Tuning a nanobody against the putative hydrolase BcerKBAB4_2443

The surface this nanobody covers on the putative metal-dependent hydrolase BcerKBAB4_2443 is mostly helical. Stretches from near either end of the chain come together there, setting small and oily side chains among polar and charged ones.

Target sequence: MTTEAIEQLKYPVGKFTKPAPITSSHLQHWTDTIGAFPEAVATLTRSLSQQELNWTYRPGGWTIKQVVHHCADSHMNSMMRFKLALTEESPSIRPYHEDRWAELPDSLDDDISNALNLLKGLHGKWVKLISALSDADLQKTYVHPEHGKSFTLAETIGTYDWHCRHHLAHIQLALDHQGRFDF

Starting nanobody: QVQLVESGGGLVQPGGSLRLSCAASGFTVSHFPMAWFRQAPGKEREGVSWLDVIGRTTTYVDSVKDRFTISRHNANNTVYLQMNMLKPEDTAIYYCAASNSLVVYKDEEYYDYWGQGTQVTVSS

This is the structural model for those sequences.
């Protein structure tokens, strides 16, 4: 498998690139994706067998169940960052080790129903929050301590539009290849 | 680079059938919502059929419902439009399009990638 083929499996929809400037059209489309994501994931995954849930999306990559559990963990963290940025002055957020979280017992659970339910409830609240933000709110920031860099809520909405599309594509890759990849 | 290439157009008599193909390169059709649009002479381009990113939900403009079928074949990275019971009013250039969104939008302004089109002519 070539370097280009591996990269396509890692980034099946490419990497996030922040538009300059971020327009209201960008924000609307990104919010629509965030709202649609839980049902898209549920449709692909809720009827999968235990064997299918353990298919990986690339060599050395996560299984479908780990991707689903990761999305729940990641988006829960992002929702908290939104609320911290809206209620504090550019707060420093706490990073997490997603690769280590993906190995915890709940992330290895073949029963993904709790993660799917969490995504449904979480994204409902998240879209409600995002849809009520003013232009001034969208410019509020949080600081990621590992980079010493601040991020606006506007660009964070774009990051999580990408993150939803990114991991949905990972689930589709695992299904399309039946967890098998030629080398 | 992303390319969408339509084929399968041509001249057909009323009541006939054609199958349009949209071959994609530079991206994977199962990762994006896909759509067919058409533009008749002197008219604005209109949506014809839409396929969601999952590949399960299809929608159609009323004028082609039950005559046209959109489908996707992941193994050859191709989207199809099967057109049956063709009418003179189906005469148009047909375009394949893809969107960067998970949501299926019907308006052409939401589509980021376009083919160059293939002519379908239904003679009287």
């Amino acid at each position: 498998m070539t370097t280009e083929a591996i990269e396509q499996l890692k980034y099946p929809v490419g990497k996030f690139t922040k538009p300059a400037p971020i327009t209201s059209s960008h924000l609307q489309h990104w919010t629509d994706t965030i709202g649609a994501f839980p049902e898209a994931v549920a449709t692909l995954t809720r009827s999968l067998s235990q064997q299918e849930l353990n298919w990986t999306y690339r060599p050395g990559g996560w299984t479908i169940k780990q991707v689903v559990h990761h999305c729940a963990d990641s988006h829960m963290n992002s929702m908290m960052r939104f609320k911290l940025a809206l209620t504090e002055e550019s707060p420093s957020i706490r990073p997490y080790h997603e690769d280590r979280w993906a190995e915890l017992p709940d992330s290895l659970d073949d029963d993904i129903s709790n993660a799917l339910n969490l995504l449904k409830g979480l994204h409902g609240k998240w879209v409600k929050l995002i849809s009520a933000l003013s232009d001034a709110d969208l410019q509020k920031t949080y600081v990621h301590p590992e980079h010493g860099k601040s991020f606006t809520l506007a660009e964070t909405i774009g990051t999580y539009d990408w993150h939803c599309r990114h991991h949905l594509a990972h689930i589709q890759l695992a299904l399309d290849h039946q967890g098998r990849f030629d080398f | 680079q992303v390319q969408l290439v339509e084929s399968g157009g041509g001249l057909v008599q009323p009541g006939g059938s054609l199958r349009l193909s949209c071959a994609a390169s530079g991206f994977t059709v199962s990762h994006f919502p896909m759509a067919w649009f058409r533009q008749a002479p002197g008219k604005e381009r209109e949506g014809v059929s839409w396929l969601d990113v999952i590949g399960r939900t299809t929608t159609y403009v009323d004028s082609v419902k039950d005559r046209f079928t959109i489908s996707r074949h992941n193994a050859n990275n191709t989207v199809y439009l099967q057109m049956n019971m063709l009418k003179p009013e189906d005469t148009a250039i047909y375009y394949c399009a893809a969107s960067n969104s998970l949501v299926v939008y019907k308006d052409e302004e939401y589509y980021d990638y376009w083919g160059q089109g293939t002519q379908v002519t239904v003679s009287s």

All structures and effects on binding here are a model's predictions, plausible guesses that have not been measured. Residues are numbered sequentially along each chain, without an antibody numbering scheme. Each variant is built on and compared with the best design so far, called the reference, which begins as the starting nanobody. Mutations are always in the nanobody, mostly in its binding loops, CDR1, CDR2 and CDR3.

1. With p.Val53Trp in CDR2 and p.Tyr105Ser in CDR3, computed binding goes down sharply. In the reference, Val53 rests on target Leu168 and its backbone hydrogen-bonds to Gln172, while Tyr105 lies against target Asp32 and hydrogen-bonds to it. The variant cannot be placed reliably. Tryptophan may crowd its site, and serine may be too short to reach the aspartate.

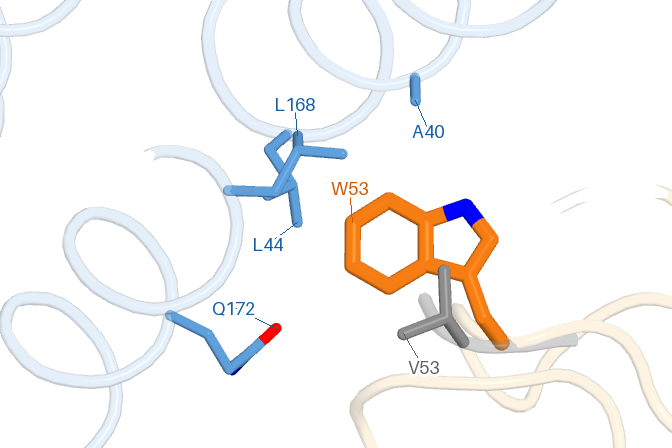
Close-up of p.Val53Trp with target Ala40, Leu44, Leu168 and Gln172, showing the old side chain in gray, the new one in orange and target residues in blue. These views use one predicted model apiece and draw its polar contacts as dashes; the text goes by what most predictions agree on, which may be fewer bonds.

2. The combination of p.Ser30Ile, p.Val53Phe, p.Ser101Gly and p.Tyr105Phe ranks far worse, and its position on the target is uncertain. Glycine and phenylalanine lack the hydroxyls with which Ser101 and Tyr105 can bond to target Thr33 and Asp32. Ser30, in CDR1, bonds to target Gln172 through its backbone, which isoleucine could in principle still do.

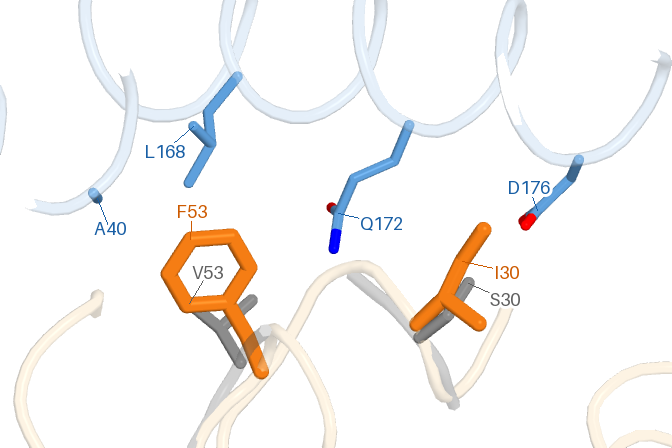
The mutations p.Val53Phe and p.Ser30Ile, overlaid on the reference pose near target Leu168, Gln172 and Asp176.

3. For p.Ile54Val in CDR2 with p.Leu102Ile in CDR3, the predicted effect is negative. Residue 54 keeps target Leu44 but trades Ala40 for Thr43. Residue 102 still touches target Thr33, Phe37 and Leu168 and gains Ala36, but loses Arg165 and its backbone hydrogen bond to Thr33. Neighboring Ser101 also loses its bond to Thr33. Isoleucine branches closer to the backbone than leucine, which may unsettle the loop, though the shorter valine could contribute too.

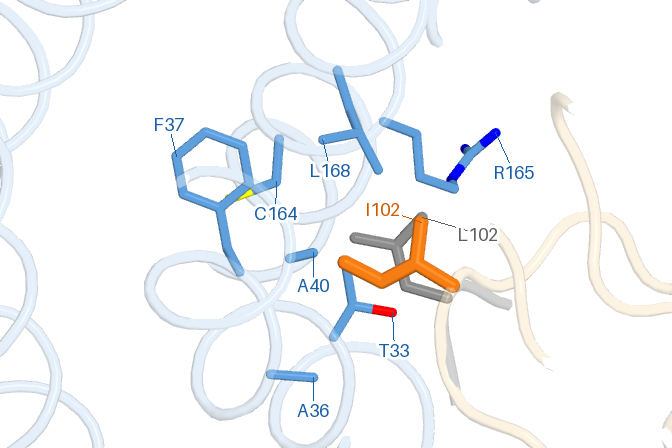
The p.Leu102Ile site among target Thr33, Ala36, Phe37, Arg165 and Leu168.

4. Pairing p.Val53His with p.Tyr110Thr is strongly disfavored by the calculation, which finds no dependable arrangement for the complex. Histidine brings a polar ring to a spot where valine meets the oily target Leu168. Threonine removes the CDR3 ring that leans on target His29. The two effects cannot be separated.

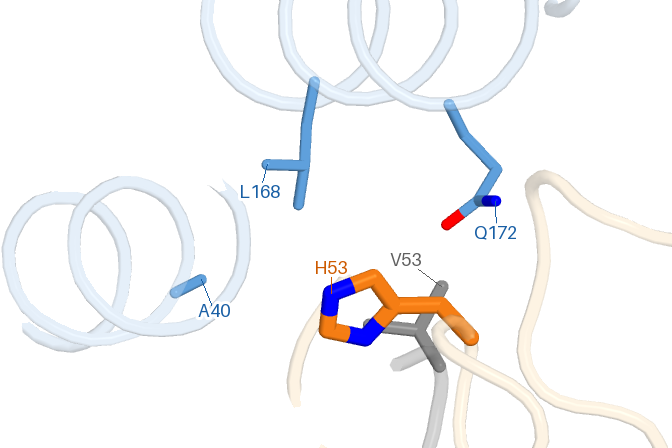
A view of p.Val53His beside target Ala40, Leu168 and Gln172.

5. Together, p.His31Phe, p.Ile54Arg, p.Arg56Thr and p.Leu102Tyr are predicted to destabilize the complex severely, leaving its geometry unclear. In the reference, His31 touches target Ala169, Gln172 and Leu173, and Arg56 sits near the like-charged target Arg46. Removing that repulsion could help, but the variant also puts a charge where Ile54 meets target Ala40 and Leu44, and a bulky ring in place of Leu102.

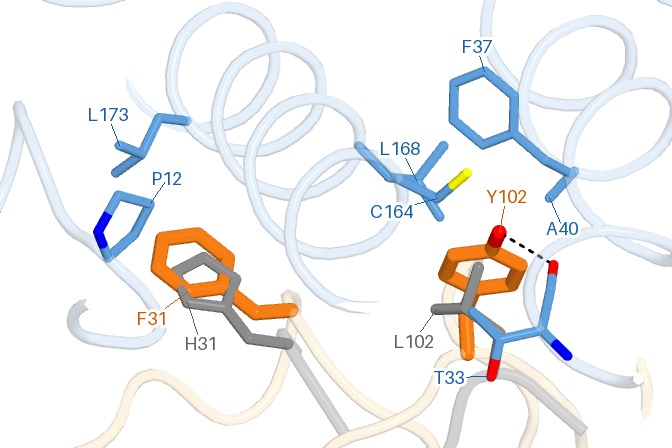
The mutations p.Leu102Tyr and p.His31Phe, with target Thr33, Phe37, Leu168 and Leu173.

6. The CDR3 pair p.Val103Phe and p.Tyr110Arg ranks much worse. Val103 had been resting against target Asp32, and Tyr110 against His29, and no trustworthy model shows what replaces these contacts. A phenyl ring may be too large for the valine's place, and flexible arginine is a poor copy of tyrosine's flat surface.

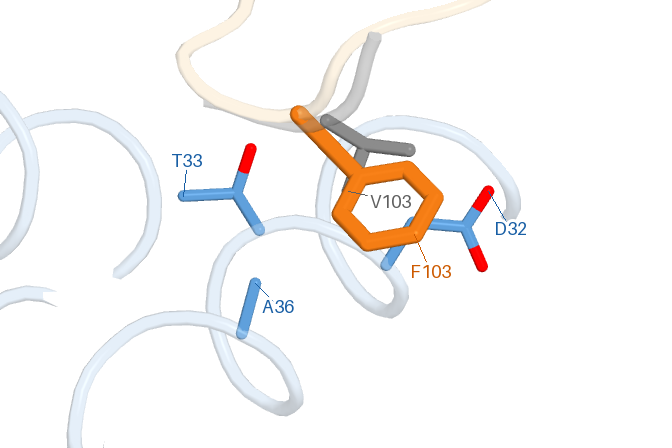
Here p.Val103Phe is laid onto the reference pose by target Asp32, Thr33 and Ala36.

7. Computed binding falls steeply with p.Val53Ala and p.Arg56His, both in CDR2, and the nanobody has no well-defined placement. Histidine should ease the repulsion from target Arg46, but alanine offers less surface to Leu168. Since larger residues at 53 have also fared poorly, valine's size may suit the site, although every test includes other mutations.

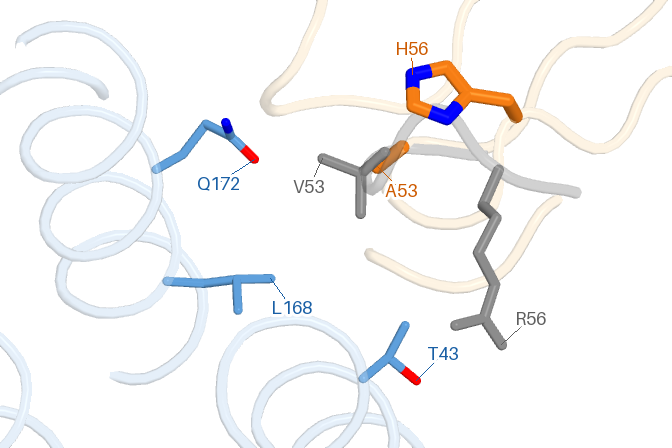
The mutations p.Val53Ala and p.Arg56His near target Thr43, Leu168 and Gln172.

8. A variant carrying p.Ser30Phe, p.Ser101Pro, p.Val103Ile and p.Asp107Glu has a strongly negative predicted effect. Proline cannot donate a hydrogen bond to target Thr33, and it constrains the backbone right beside Leu102. Isoleucine adds bulk against target Asp32, while Asp107 has no lasting target contact to lose. With the docking unresolved, any blame is tentative.

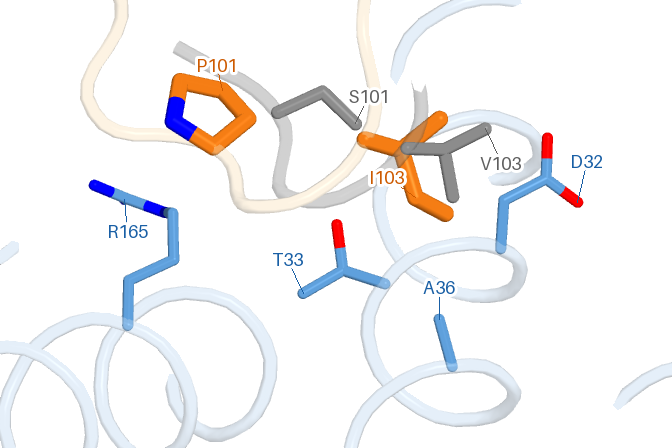
Close-up of p.Val103Ile and p.Ser101Pro with target Asp32, Thr33, Ala36 and Arg165.

9. The calculation heavily disfavors p.Val53Tyr, p.Arg56Tyr, p.Leu102Asn and p.Tyr105Lys as a set, and settles on no clear complex. Polar asparagine seems ill suited to Leu102's place by target Phe37 and Leu168, and position 53 again receives a large ring. Lysine could pair with target Asp32, but gives up tyrosine's broad face.

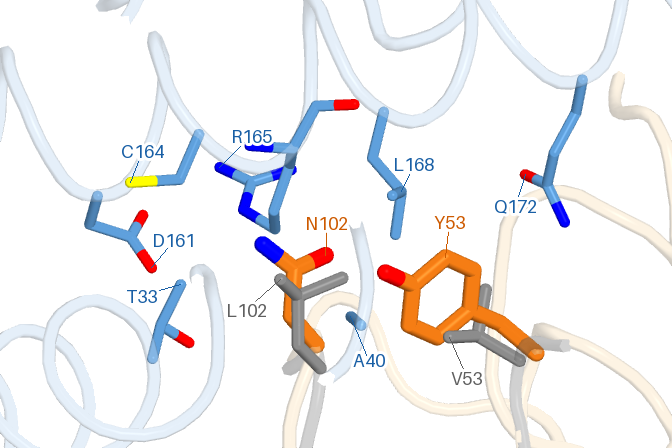
The mutations p.Leu102Asn and p.Val53Tyr on the reference pose, with target Thr33, Arg165, Leu168 and Gln172.

10. Rewriting CDR3 with p.Asn100Val, p.Ser101Lys, p.Tyr105His and p.Tyr110Lys ranks far worse and yields no credible binding mode. The original residues contact target Arg165 (through the backbone of Asn100), Thr33, Asp32 and His29, respectively. Much of the loop's footing therefore changes at once, and lysine at 101 may also be repelled by Arg165.

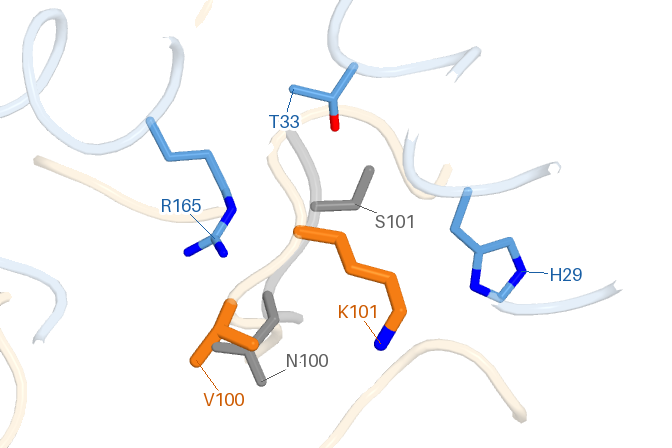
The mutations p.Asn100Val and p.Ser101Lys, superimposed on the reference pose near target His29, Thr33 and Arg165.

11. With p.Ser30Phe and p.Pro33Ala in CDR1, computed binding goes up. Phe30 only grazes target Gln172, losing serine's backbone bond, and residue 33 makes no lasting target contact in either form. Elsewhere, Val29 now rests on target Gln172 and Leu173, and Ile54 reaches Thr43. His31 leaves Leu173, and Asn100 and Ser101 lose their bonds to Arg165 and Thr33. These trades do not clearly explain the gain, but removing proline may let CDR1 settle differently. This variant becomes the reference.

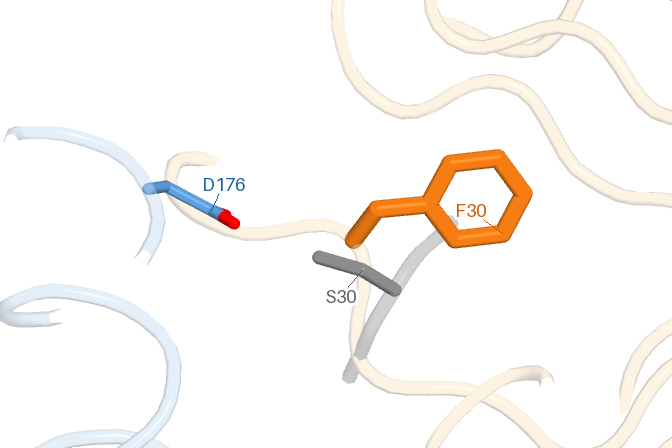
The p.Ser30Phe site alongside target Asp176.

12. On this background, p.Val29Ser, p.Ser101Pro, p.Val103Ile and p.Tyr110Ser are predicted to destabilize the complex greatly, and no firm placement emerges. Serine gives up Val29's nonpolar contact with target Gln172 and Leu173, and position 110 loses its ring against His29. The proline and isoleucine recur from variant 8, raising the suspicion that CDR3 tolerates that pair poorly near target Asp32 and Thr33.

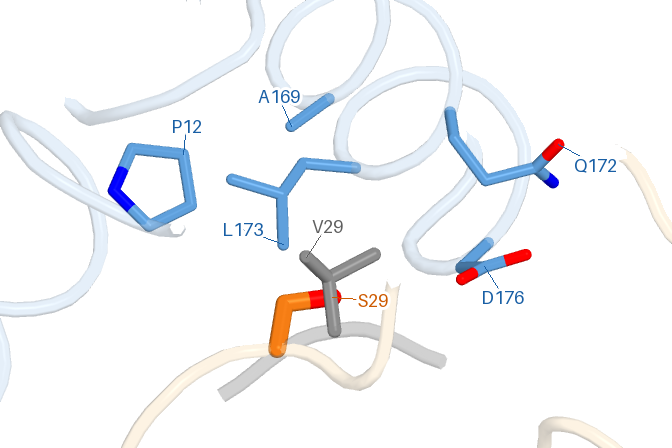
A view of p.Val29Ser with target Pro12, Ala169, Gln172 and Leu173.

13. The predicted effect of p.Thr28Ser, p.His31Tyr, p.Ile54Glu and p.Tyr105Lys is strongly negative. In the reference, Thr28 touches target Gln8, His31 lies on Leu168 and Ala169, and Tyr105 spans His29 and Asp32. Ile54 covers target Ala40, Thr43 and Leu44, a largely nonpolar patch where glutamate would probably be costly to bury. The model is too uncertain to show the new contacts.

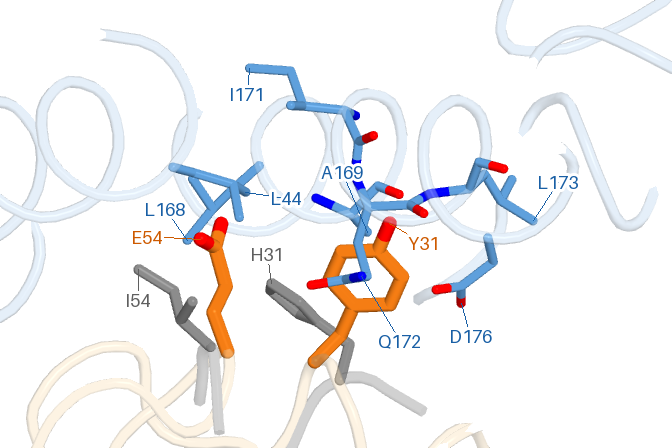
The mutations p.His31Tyr and p.Ile54Glu laid onto the reference pose by target Leu44, Leu168, Ala169 and Gln172.

14. Combining p.Arg56Met with p.Tyr105Ile ranks much worse, without a reliable docked structure. Arg56 only brushes target Thr43, whereas Tyr105 lies across His29 and Asp32 and hydrogen-bonds to the latter. Isoleucine has neither the ring nor the hydroxyl, making it the more obvious suspect, though arginine may matter in ways its contacts do not reveal.

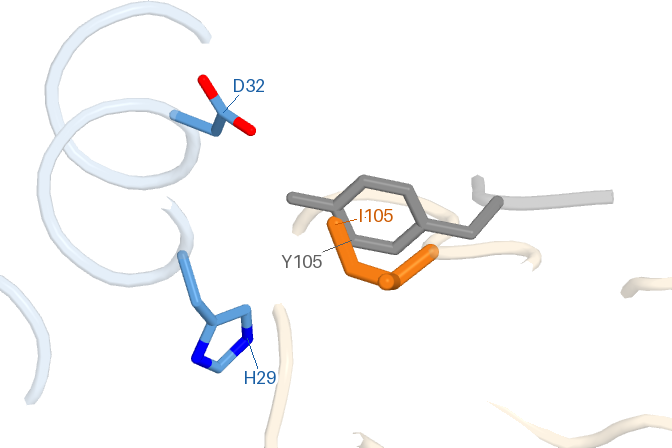
The p.Tyr105Ile site facing target His29 and Asp32.

15. Computed binding drops a long way with p.Phe30Tyr, p.Val53Ala, p.Val103Ser and p.Tyr105Asn, and the orientation becomes doubtful. Phe30 and Val53 have only glancing contact with target Gln172 and Leu168 in this reference. Val103 and Tyr105 both press on target Asp32, so making them smaller and more polar probably weakens that edge of the interface.

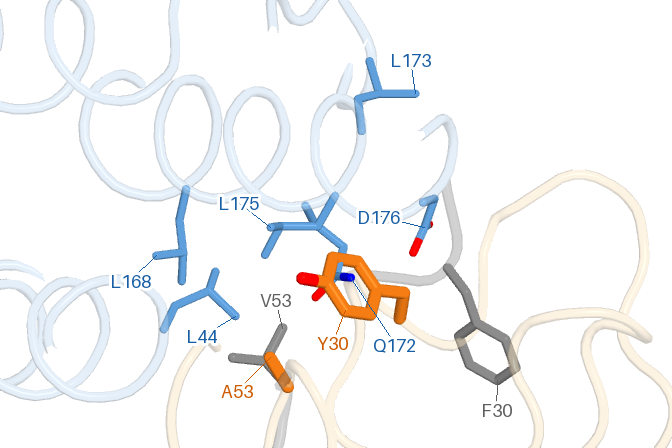
The mutations p.Phe30Tyr and p.Val53Ala, overlaid on the reference pose with target Leu44, Leu168, Gln172 and Asp176.

16. The set p.Asn100Arg, p.Ser101Tyr, p.Leu102Trp and p.Tyr105Lys is strongly disfavored by the calculation, which offers no convincing fit. Arginine brings a like charge toward target Arg165, and tyrosine adds bulk by Thr33. Tryptophan may overfill the space Leu102 occupies among target Thr33, Phe37, Arg165 and Leu168, while lysine again removes the ring beside Asp32.

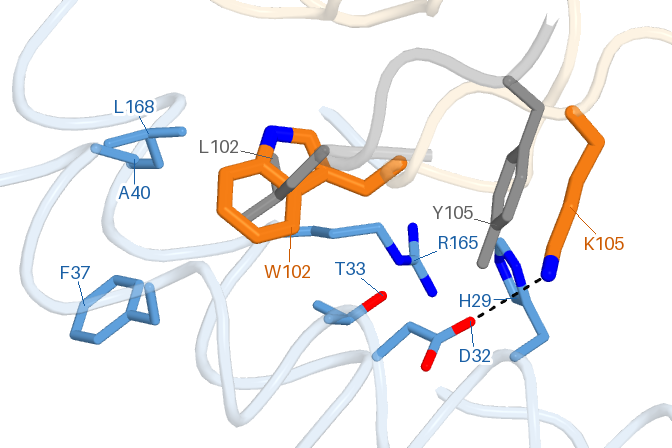
Close-up of p.Leu102Trp and p.Tyr105Lys with target His29, Asp32, Thr33, Phe37 and Leu168.

17. For p.Val29Ile with p.Arg56Leu, the predicted effect is large and negative, and the complex is poorly defined. Isoleucine adds just one carbon where Val29 meets target Gln172 and Leu173, and Arg56 has little contact beyond a light touch on Thr43. The contacts do not explain so big a drop.

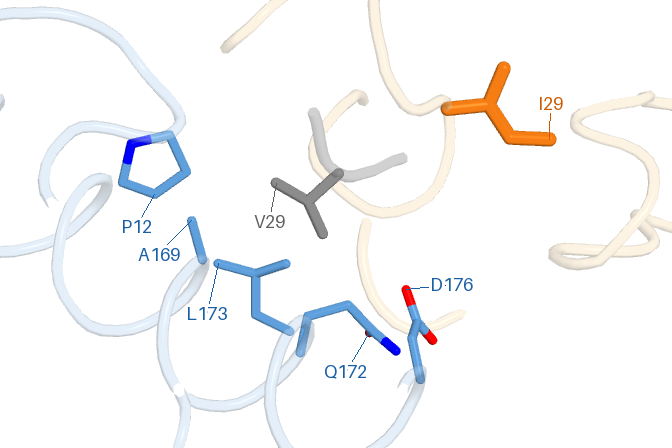
Here p.Val29Ile is placed on the reference pose near target Pro12, Ala169, Gln172 and Leu173.

18. The combination of p.Val29Thr, p.Gly55Leu, p.Lys106Arg and p.Tyr110Ser ranks better, and the nanobody shifts on the target. Residue 29 leaves target Gln172 and Leu173 for Val13. Phe30 now lies against target Pro12 and Ala169 and forms a backbone-to-backbone hydrogen bond with Pro12. Leu55 reaches target Thr43, where glycine had no steady contact, as Ile54 lets go of it. Leu102 loses target Arg165, Ser110 only skims His29, and residue 106 still has no regular target partner. The new CDR1 seating and the added leucine plausibly drive the gain, but neither is tested alone. All of these mutations are kept.

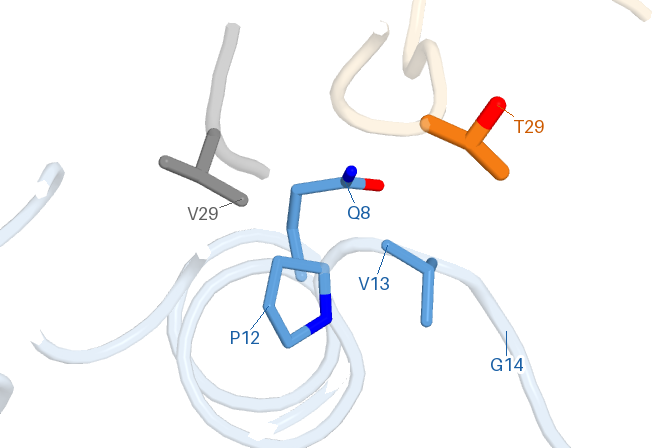
The p.Val29Thr site, with the previous nanobody laid onto the new pose, near target Gln8, Pro12, Val13 and Gly14.

Variant 18 is the best design overall. It carries p.Val29Thr, p.Ser30Phe, p.Pro33Ala, p.Gly55Leu, p.Lys106Arg and p.Tyr110Ser and ranks far better than the start, with a moderately confident predicted interface.

Final nanobody: QVQLVESGGGLVQPGGSLRLSCAASGFTTFHFAMAWFRQAPGKEREGVSWLDVILRTTTYVDSVKDRFTISRHNANNTVYLQMNMLKPEDTAIYYCAASNSLVVYRDEESYDYWGQGTQVTVSS

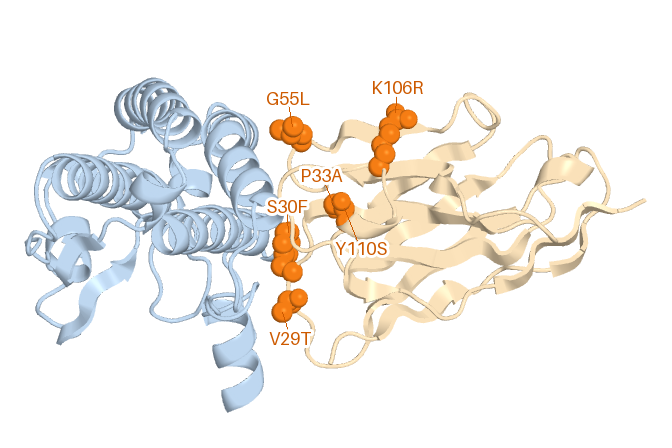
The whole final complex, with the target in pale blue, the nanobody in pale orange and side chains that differ from the start as orange spheres.

So what does this target want? The predictions favor nonpolar coverage of its helices, with hydrogen bonds and a salt bridge around it. In CDR1, aromatic rings do much of the work: Phe30 covers target Pro12, Ala169 and Gln172, Phe32 covers Val13, Arg165, Leu168 and Ala169, and Phe27 meets Glu4. The small Thr29 sits against target Val13. In CDR2, medium-sized aliphatic residues are favored, with Ile54 on target Ala40, Leu44 and Gln172 and Leu55 on Thr43.

In CDR3, the favored set is Leu102 against target Thr33, Ala36 and Leu168, compact Val103 against Asp32, and Tyr105, which rests on His29 and hydrogen-bonds to Asp32. The tyrosine at 110 proves dispensable in the final setting. In the framework, Arg72 forms a salt bridge with target Asp176 and Asn74 touches the same residue, though neither is varied.

The predictions argue against charge at 54, proline at 101, and replacing Val53, Arg56, Leu102, Val103 or Tyr105. These warnings all come from combined mutations, and context matters: p.Ser30Phe and p.Tyr110Ser each appear in a strongly disfavored variant as well as in the best one.